Student: How does a binder grip a surface where small alanines lie among leucines and long, charged side chains? That is the problem at this site on a bacterial ABM domain-containing protein.

The target sequence is: MITVLASITVKDGSMEEFLRIFKENVSAVLAEEGCIEYYPAIDTRTDLPPQIYQENTVTIIEKWQSLAALKAHLATAHMLAYKEATASMLETLSLKILENA

The starting nanobody is: EVQLVESGGGVVQPGGSLRLSCAASGFTFSNYIMSWVRQAPGKGPEWVSSIASSGDSALYADSVKGRFTISRDNSKNTLYLQMNSLRPEDTALYYCARDLGLFLGPASLKFLDHSSQGTLVTVSS

Predicted complex (target, then binder):
Amino acid sequence: MITVLASITVKDGSMEEFLRIFKENVSAVLAEEGCIEYYPAIDTRTDLPPQIYQENTVTIIEKWQSLAALKAHLATAHMLAYKEATASMLETLSLKILENA
Amino acid sequence: EVQLVESGGGVVQPGGSLRLSCAASGFTFSNYIMSWVRQAPGKGPEWVSSIASSGDSALYADSVKGRFTISRDNSKNTLYLQMNSLRPEDTALYYCARDLGLFLGPASLKFLDHSSQGTLVTVSS
């Protein structure tokens, strides 16, 4: 079992459209073999001093049964379509791929 | 060991056609996005096309849309590029690559984890 945190920063003004396109793809992702969790989250402001707050950033919270399932996910037709539809909106992507400690 | 071996390049007149092939071995071909990339003389690499693991969805650079068709035969571990209505500006070294699927289009160039050596396509009268 692996946990993935994918941080996607989008261009100013693109968040609403990015999230709309992203959410349209979520049911197809959840139907993939080995997908346990898959949903987008955004930063929320708090008064906790250690917090890092990032504007225009979506954190995708994912759990996959295996690295092989994650790799197969990246190669699907619905992921290709999603990436094409959002390509002009993206500024950065980073991944953390994690296992239980 | 991952191996990608391309073939089908050559010299063709403007308006002509060529079909490139890329034979894959050493990995489960049907689990990966595959891409074609070209590099014209004196230029940097240019993403041309990518195809989903199933073969039922594909993307193209604007410069080749309507003229080039990417396809794959997962039973033969082979990737194809049908190039029609060729123009002199299509002259380049063409190579196939295994794509990590993290980004698509021009940005995917940074995330191709294996590529072939390339086959030369020359479009000239």

Tutor: Alanines offer little to hold, so a binder has to come close, covering nonpolar surface without stranding charged groups away from water. Every structure and binding effect we discuss is computed rather than measured. Numbering runs sequentially along each chain, with no antibody scheme.

Student: What happens with Y32F, A52N and D56G in the binder?

Tutor: Tyr32 in CDR1 grazes target Ala75. In CDR2, Ala52 rests against target Ala77, which Asp56 only brushes. This mutant is predicted to bind far worse and has no reliable placement on the target, so its contacts cannot tell us which replacement is responsible.

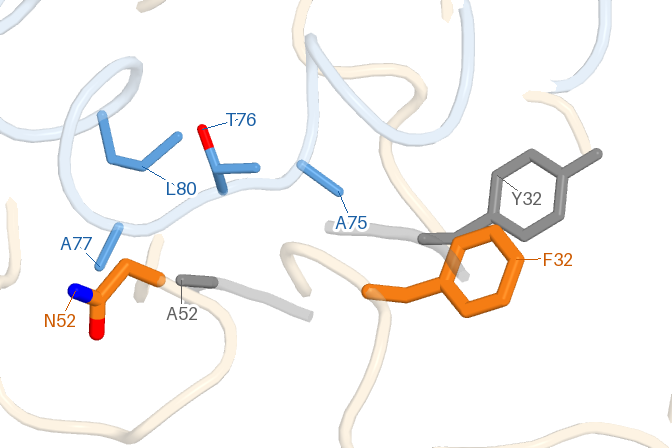
A52N and Y32F near target Ala75 and Ala77, with old side chains gray, new ones orange and target residues blue. Throughout, dashed lines are the polar contacts of just the one model drawn; the text follows the consensus of the predictions, so the two can differ.

Student: What about A52T, S53R and L102I?

Tutor: Ala52 meets target Ala77, while Ser53 lies against target Ala75 and hydrogen-bonds to its backbone. Leu102 in CDR3 skims target Leu74, Lys83, Leu93 and Leu95. Predicted binding is much worse, with no dependable pose. The larger CDR2 side chains may crowd the target, though no replacement is tested alone.

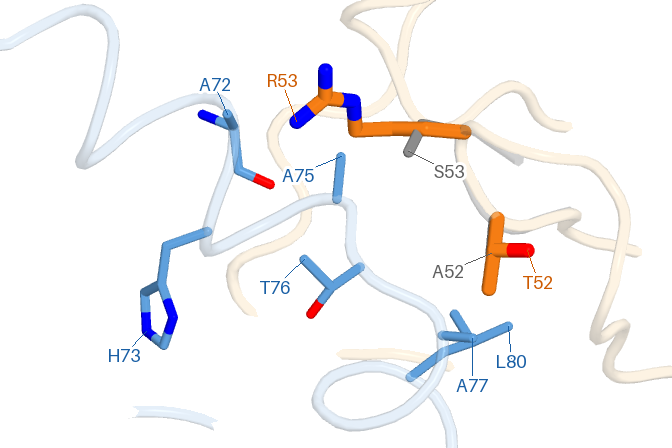
S53R and A52T, overlaid on the parent's pose near target Ala75 and Ala77.

Student: And S57V, A58V and L102A?

Tutor: Ser57 touches target Ala77, Ala58 just reaches target Leu80, and Leu102 makes those same light contacts. The combination is predicted to bind far worse. Its position is uncertain, leaving the cause open.

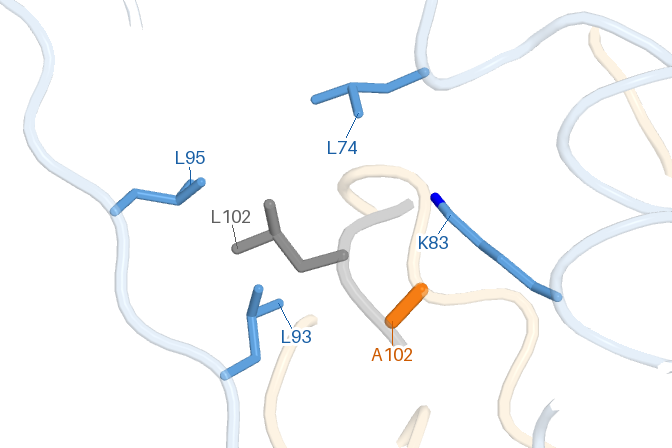
L102A, overlaid on the parent's pose near target Leu74, Lys83, Leu93 and Leu95.

Student: How do I33F, A52V and S57L fare?

Tutor: Ile33 sits against target Ala75, and both Ala52 and Ser57 against target Ala77. This mutant is predicted to bind worse, so the starting design remains the parent sequence. No convincing complex emerges. Perhaps three enlarged side chains together are too much for such a close approach.

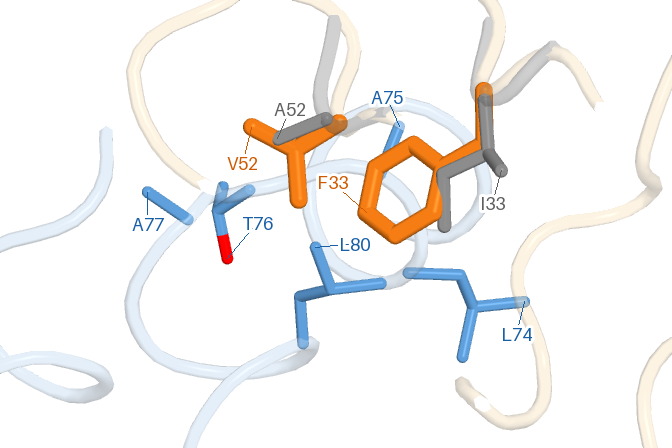
I33F and A52V, overlaid on the parent's pose near target Ala75, Ala77 and Leu80.

Student: What about S53G, S57L and G105M?

Tutor: Ser53 hydrogen-bonds to target Ala75, Ser57 touches target Ala77, and Gly105 in CDR3 has no steady partner. This mutant is predicted to bind far better and becomes the parent sequence. Gly53 gives up serine's side-chain contacts but keeps the backbone-to-backbone hydrogen bond. Leu57 spreads over target Ala77, Leu80 and Ala81, Met105 brushes target Lys83 and Ala87, and Leu104 gains target Leu90. Broader nonpolar coverage probably helps, but no single replacement can take the credit.

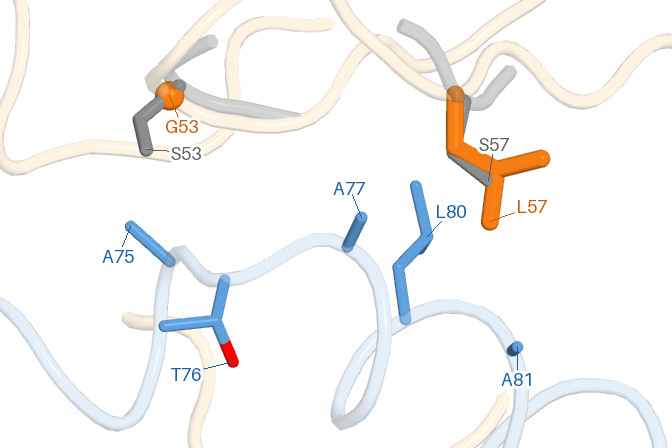
S57L and S53G beside target Ala75, Ala77, Leu80 and Ala81.

Student: What does Y32N do to that parent sequence?

Tutor: Tyr32 lightly touches target Lys71 and Ala75. With asparagine, the nanobody is predicted to bind worse. Asn32 still grazes the alanine but no longer reaches the lysine, suggesting that the ring's loose coverage is useful.

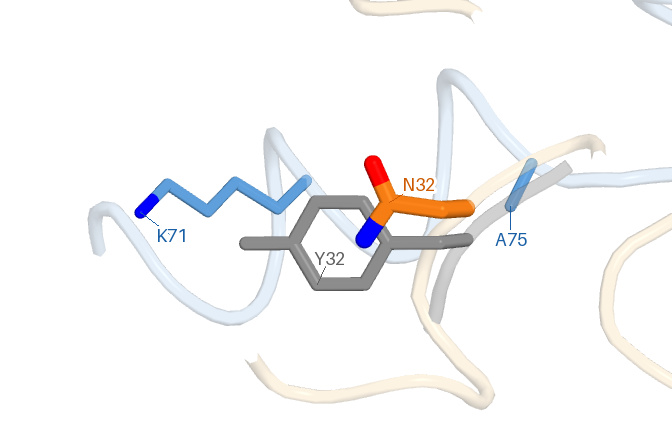
Y32N beside target Lys71 and Ala75.

Student: And G101K?

Tutor: Gly101 in CDR3 makes glancing contact with target Leu74 and Lys83. Binding is predicted to be much worse, and the pose becomes unreliable. There may be little room for a side chain, and the two lysines could also repel each other.

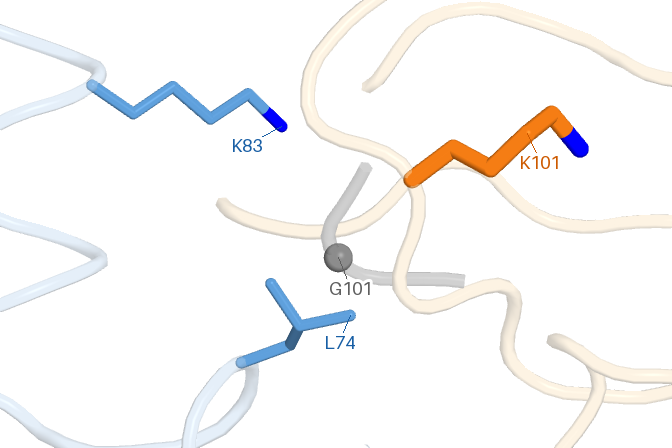
G101K beside target Leu74 and Lys83.

Student: What happens with A52W?

Tutor: The methyl group of Ala52 rests on target Ala77. The tryptophan mutant is predicted to bind far worse. It finds no settled position, plausibly because a large double ring cannot fit where a methyl does.

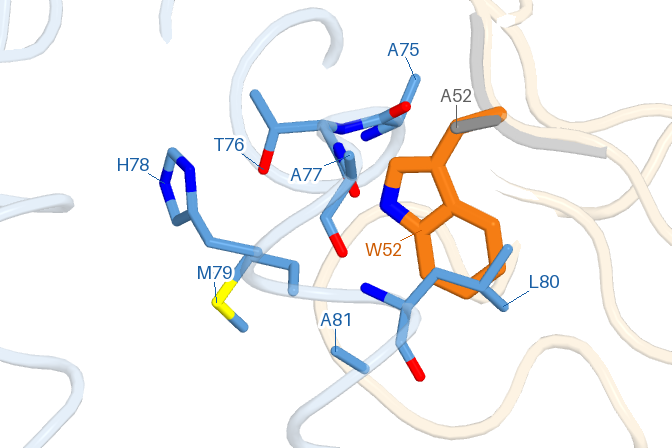
A52W, overlaid on the parent's pose near target Ala75 through Ala81.

Student: And with G53Y?

Tutor: Gly53 makes the backbone hydrogen bond to target Ala75. The prediction is for far worse binding, without a trustworthy pose. Tyrosine's bulk may keep the two backbones from coming close enough to bond.

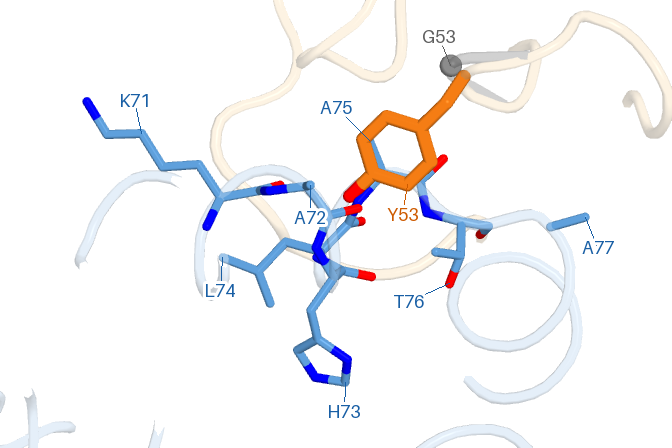
G53Y, overlaid on the parent's pose near target Lys71 through Ala77.

Student: What does A52N do by itself?

Tutor: Ala52 again starts against target Ala77. This mutant is predicted to bind much worse. Asn52 keeps that contact, but Leu104 loses target Leu90. A larger, polar group may suit this snug nonpolar spot poorly and shift the binder enough to affect CDR3.

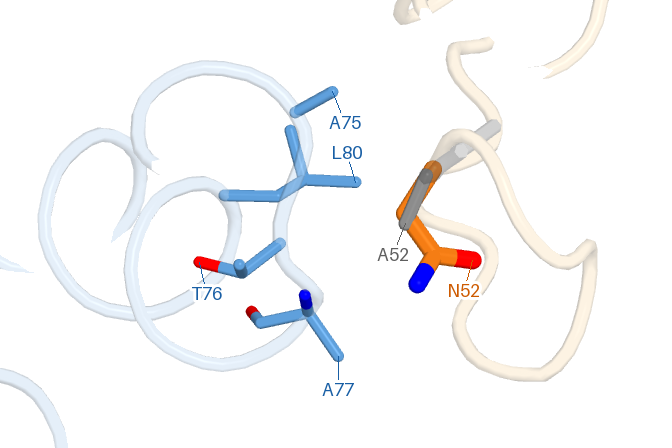
A52N beside target Ala75, Thr76, Ala77 and Leu80.

Student: How about A107G?

Tutor: Ala107 in CDR3 has no lasting contact with the target. With glycine there, the nanobody is predicted to bind far better, and the replacement joins the parent sequence. Gly107 has no steady contact either, but others rearrange. Phe103 gains target Leu80 and Lys83 while leaving target Leu93, and Leu104 gains target Thr92. Ile33 no longer presses on target Leu80, nor Leu102 on target Leu95. Glycine permits backbone angles that alanine disfavors, so it may let the loop settle more comfortably.

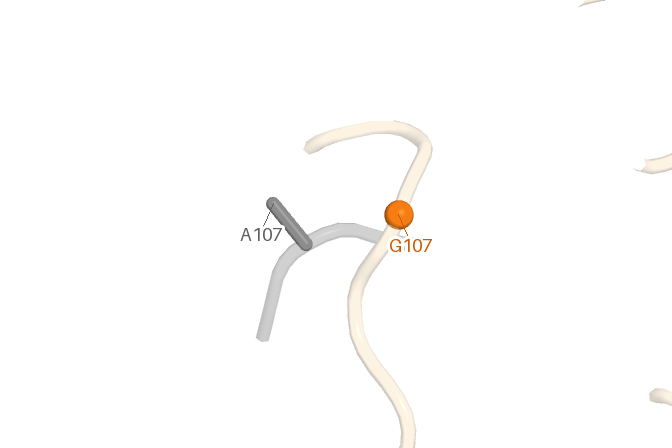
A107G, with no target residue near enough to be drawn.

Student: From there, what about Y32F, I33A and M105G?

Tutor: Tyr32 skims target Lys71 and Ala75, Ile33 leans on that alanine, and Met105 now lies against target Ala87. Together the replacements are predicted to make binding far worse. Phe32 and Ala33 only graze target Ala75, and Gly105 has no steady partner. Asn31, Phe103 and Leu104 also lose target Ala72, Leu80 and Thr92, respectively. Trimming nonpolar side chains from two loops probably loosens the fit, though their shares cannot be separated.

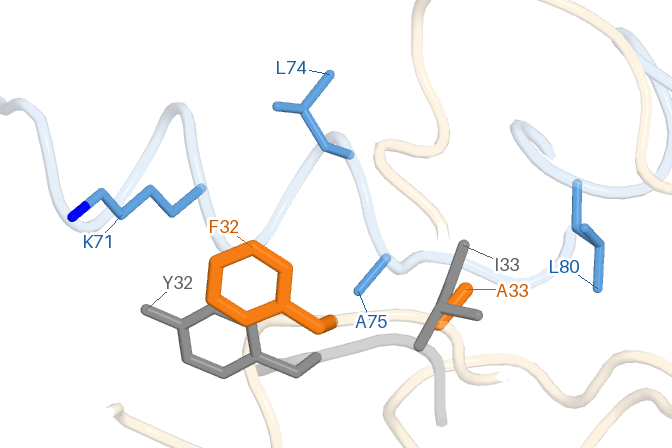
I33A and Y32F beside target Lys71, Leu74, Ala75 and Leu80.

Student: What does L102Q do?

Tutor: Leu102 nestles against target Leu74. The glutamine mutant is predicted to bind much worse. Gln102 holds no steady contact, Phe103 loses target Leu80, and Leu104 loses target Thr92 and Leu93, although Ile33 regains target Leu80. The leucine pair likely anchors CDR3 in a way that a polar amide cannot.

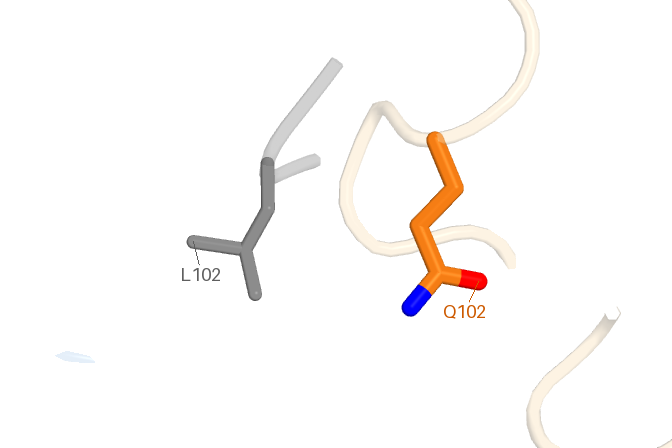
L102Q, with the parent overlaid on the mutant's pose and no target residue near enough to be drawn.

Student: And I33K?

Tutor: Ile33 covers target Ala75. Far worse binding is predicted, and the mutant cannot be placed with confidence. An alanine methyl offers nothing to offset a charge, so lysine is probably costly to bury there.

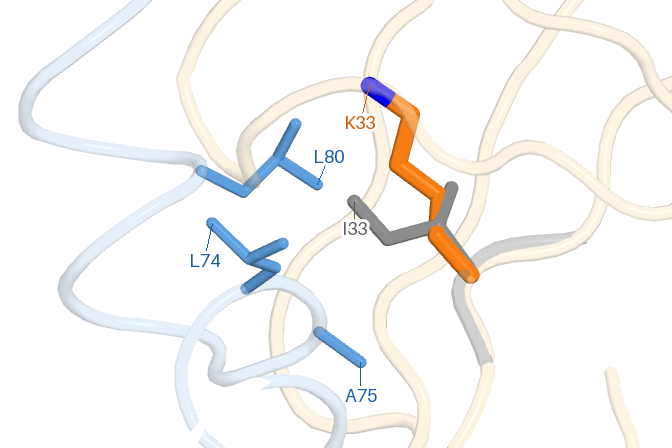
I33K, overlaid on the parent's pose near target Leu74, Ala75 and Leu80.

Student: How do A52H, L57S and M105G fare?

Tutor: Ala52 meets target Ala77, Leu57 spans target Ala77, Leu80 and Ala81, and Met105 touches target Ala87. This mutant is predicted to bind far worse, with no reliable pose. Crowding from histidine, lost coverage from the two reversions, or both could account for it.

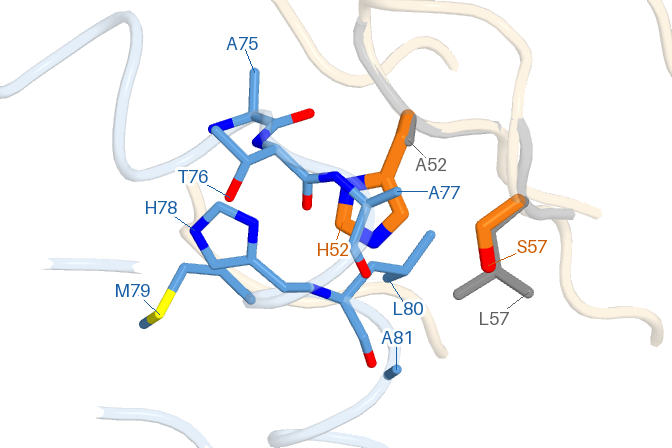
A52H and L57S, overlaid on the parent's pose near target Ala77, Leu80 and Ala81.

Student: What about G101F, L102F and M105G?

Tutor: Gly101 brushes target Leu74 and Lys83, Leu102 rests on target Leu74, and Met105 on target Ala87. The mutant is predicted to bind much worse. Phe101 does lie against target Lys83, but Phe102 and Gly105 have no steady partners. Phe103 loses target Leu80 and Lys83, Asn31 loses target Ala72, and Ile33 picks up target Leu80. Phe101 may displace Phe103, although the other replacements could matter as much.

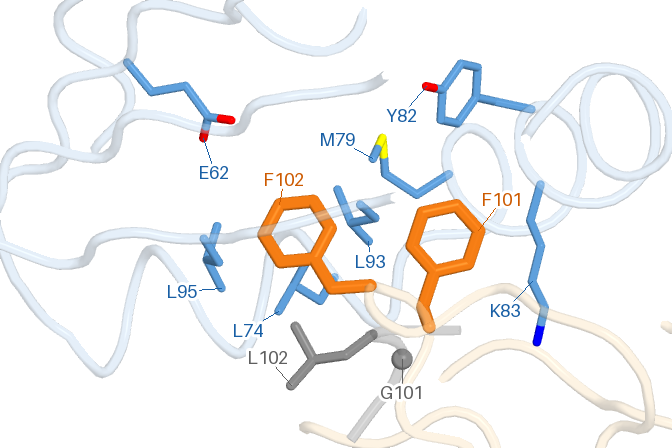
L102F and G101F near target Leu74, Lys83, Leu93 and Leu95.

Student: Which design comes out best overall?

Tutor: The one carrying S53G, S57L, G105M and A107G. It is predicted to bind far better than the start, with a confidently modelled interface.

Its sequence is: EVQLVESGGGVVQPGGSLRLSCAASGFTFSNYIMSWVRQAPGKGPEWVSSIAGSGDLALYADSVKGRFTISRDNSKNTLYLQMNSLRPEDTALYYCARDLGLFLMPGSLKFLDHSSQGTLVTVSS

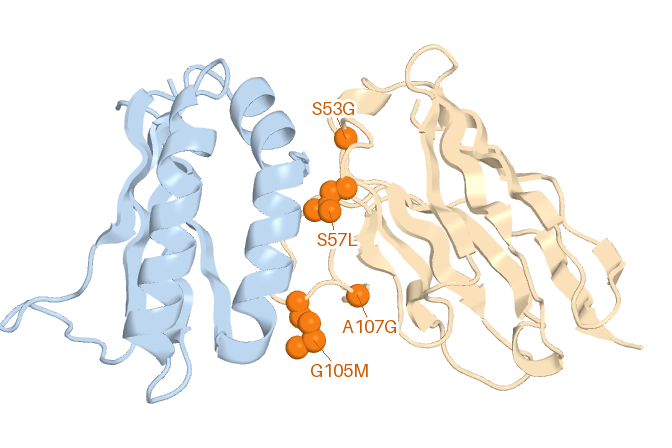
The final complex, with the target pale blue, the binder pale orange and side chains that differ from the start as orange spheres.

Student: So what does this target want from a binder?

Tutor: The predictions favor small residues where the target comes closest, with nonpolar coverage around them. Ala52 fits against target Ala77, and Gly53 hydrogen-bonds to the backbone of target Ala75. Nearby, Ile33 covers target Ala75, Asn31 meets target Ala72, and tyrosine is preferred to asparagine at binder position 32. Leu57 spans target Ala77, Leu80 and Ala81, while Leu59 meets target Leu80 and Glu84.

In CDR3, they favor a hydrophobic run followed by glycine at 107, which seems to act through loop shape. Leu102 meets target Leu74, and Phe103 covers target Leu80 and Lys83 while its backbone hydrogen-bonds to that lysine. Leu104 reaches target Leu90, Thr92 and Leu93, Met105 covers target Ala87, and Pro106 lies along target Lys83 and Glu84. Gly53, Leu57 and Met105 are supported as a group, with their separate contributions unresolved.

The predictions argue against enlarging binder Ala52, putting bulky side chains at 53 or 101, introducing charge at 33 or polarity at 102, and trimming Ile33 and Met105 together.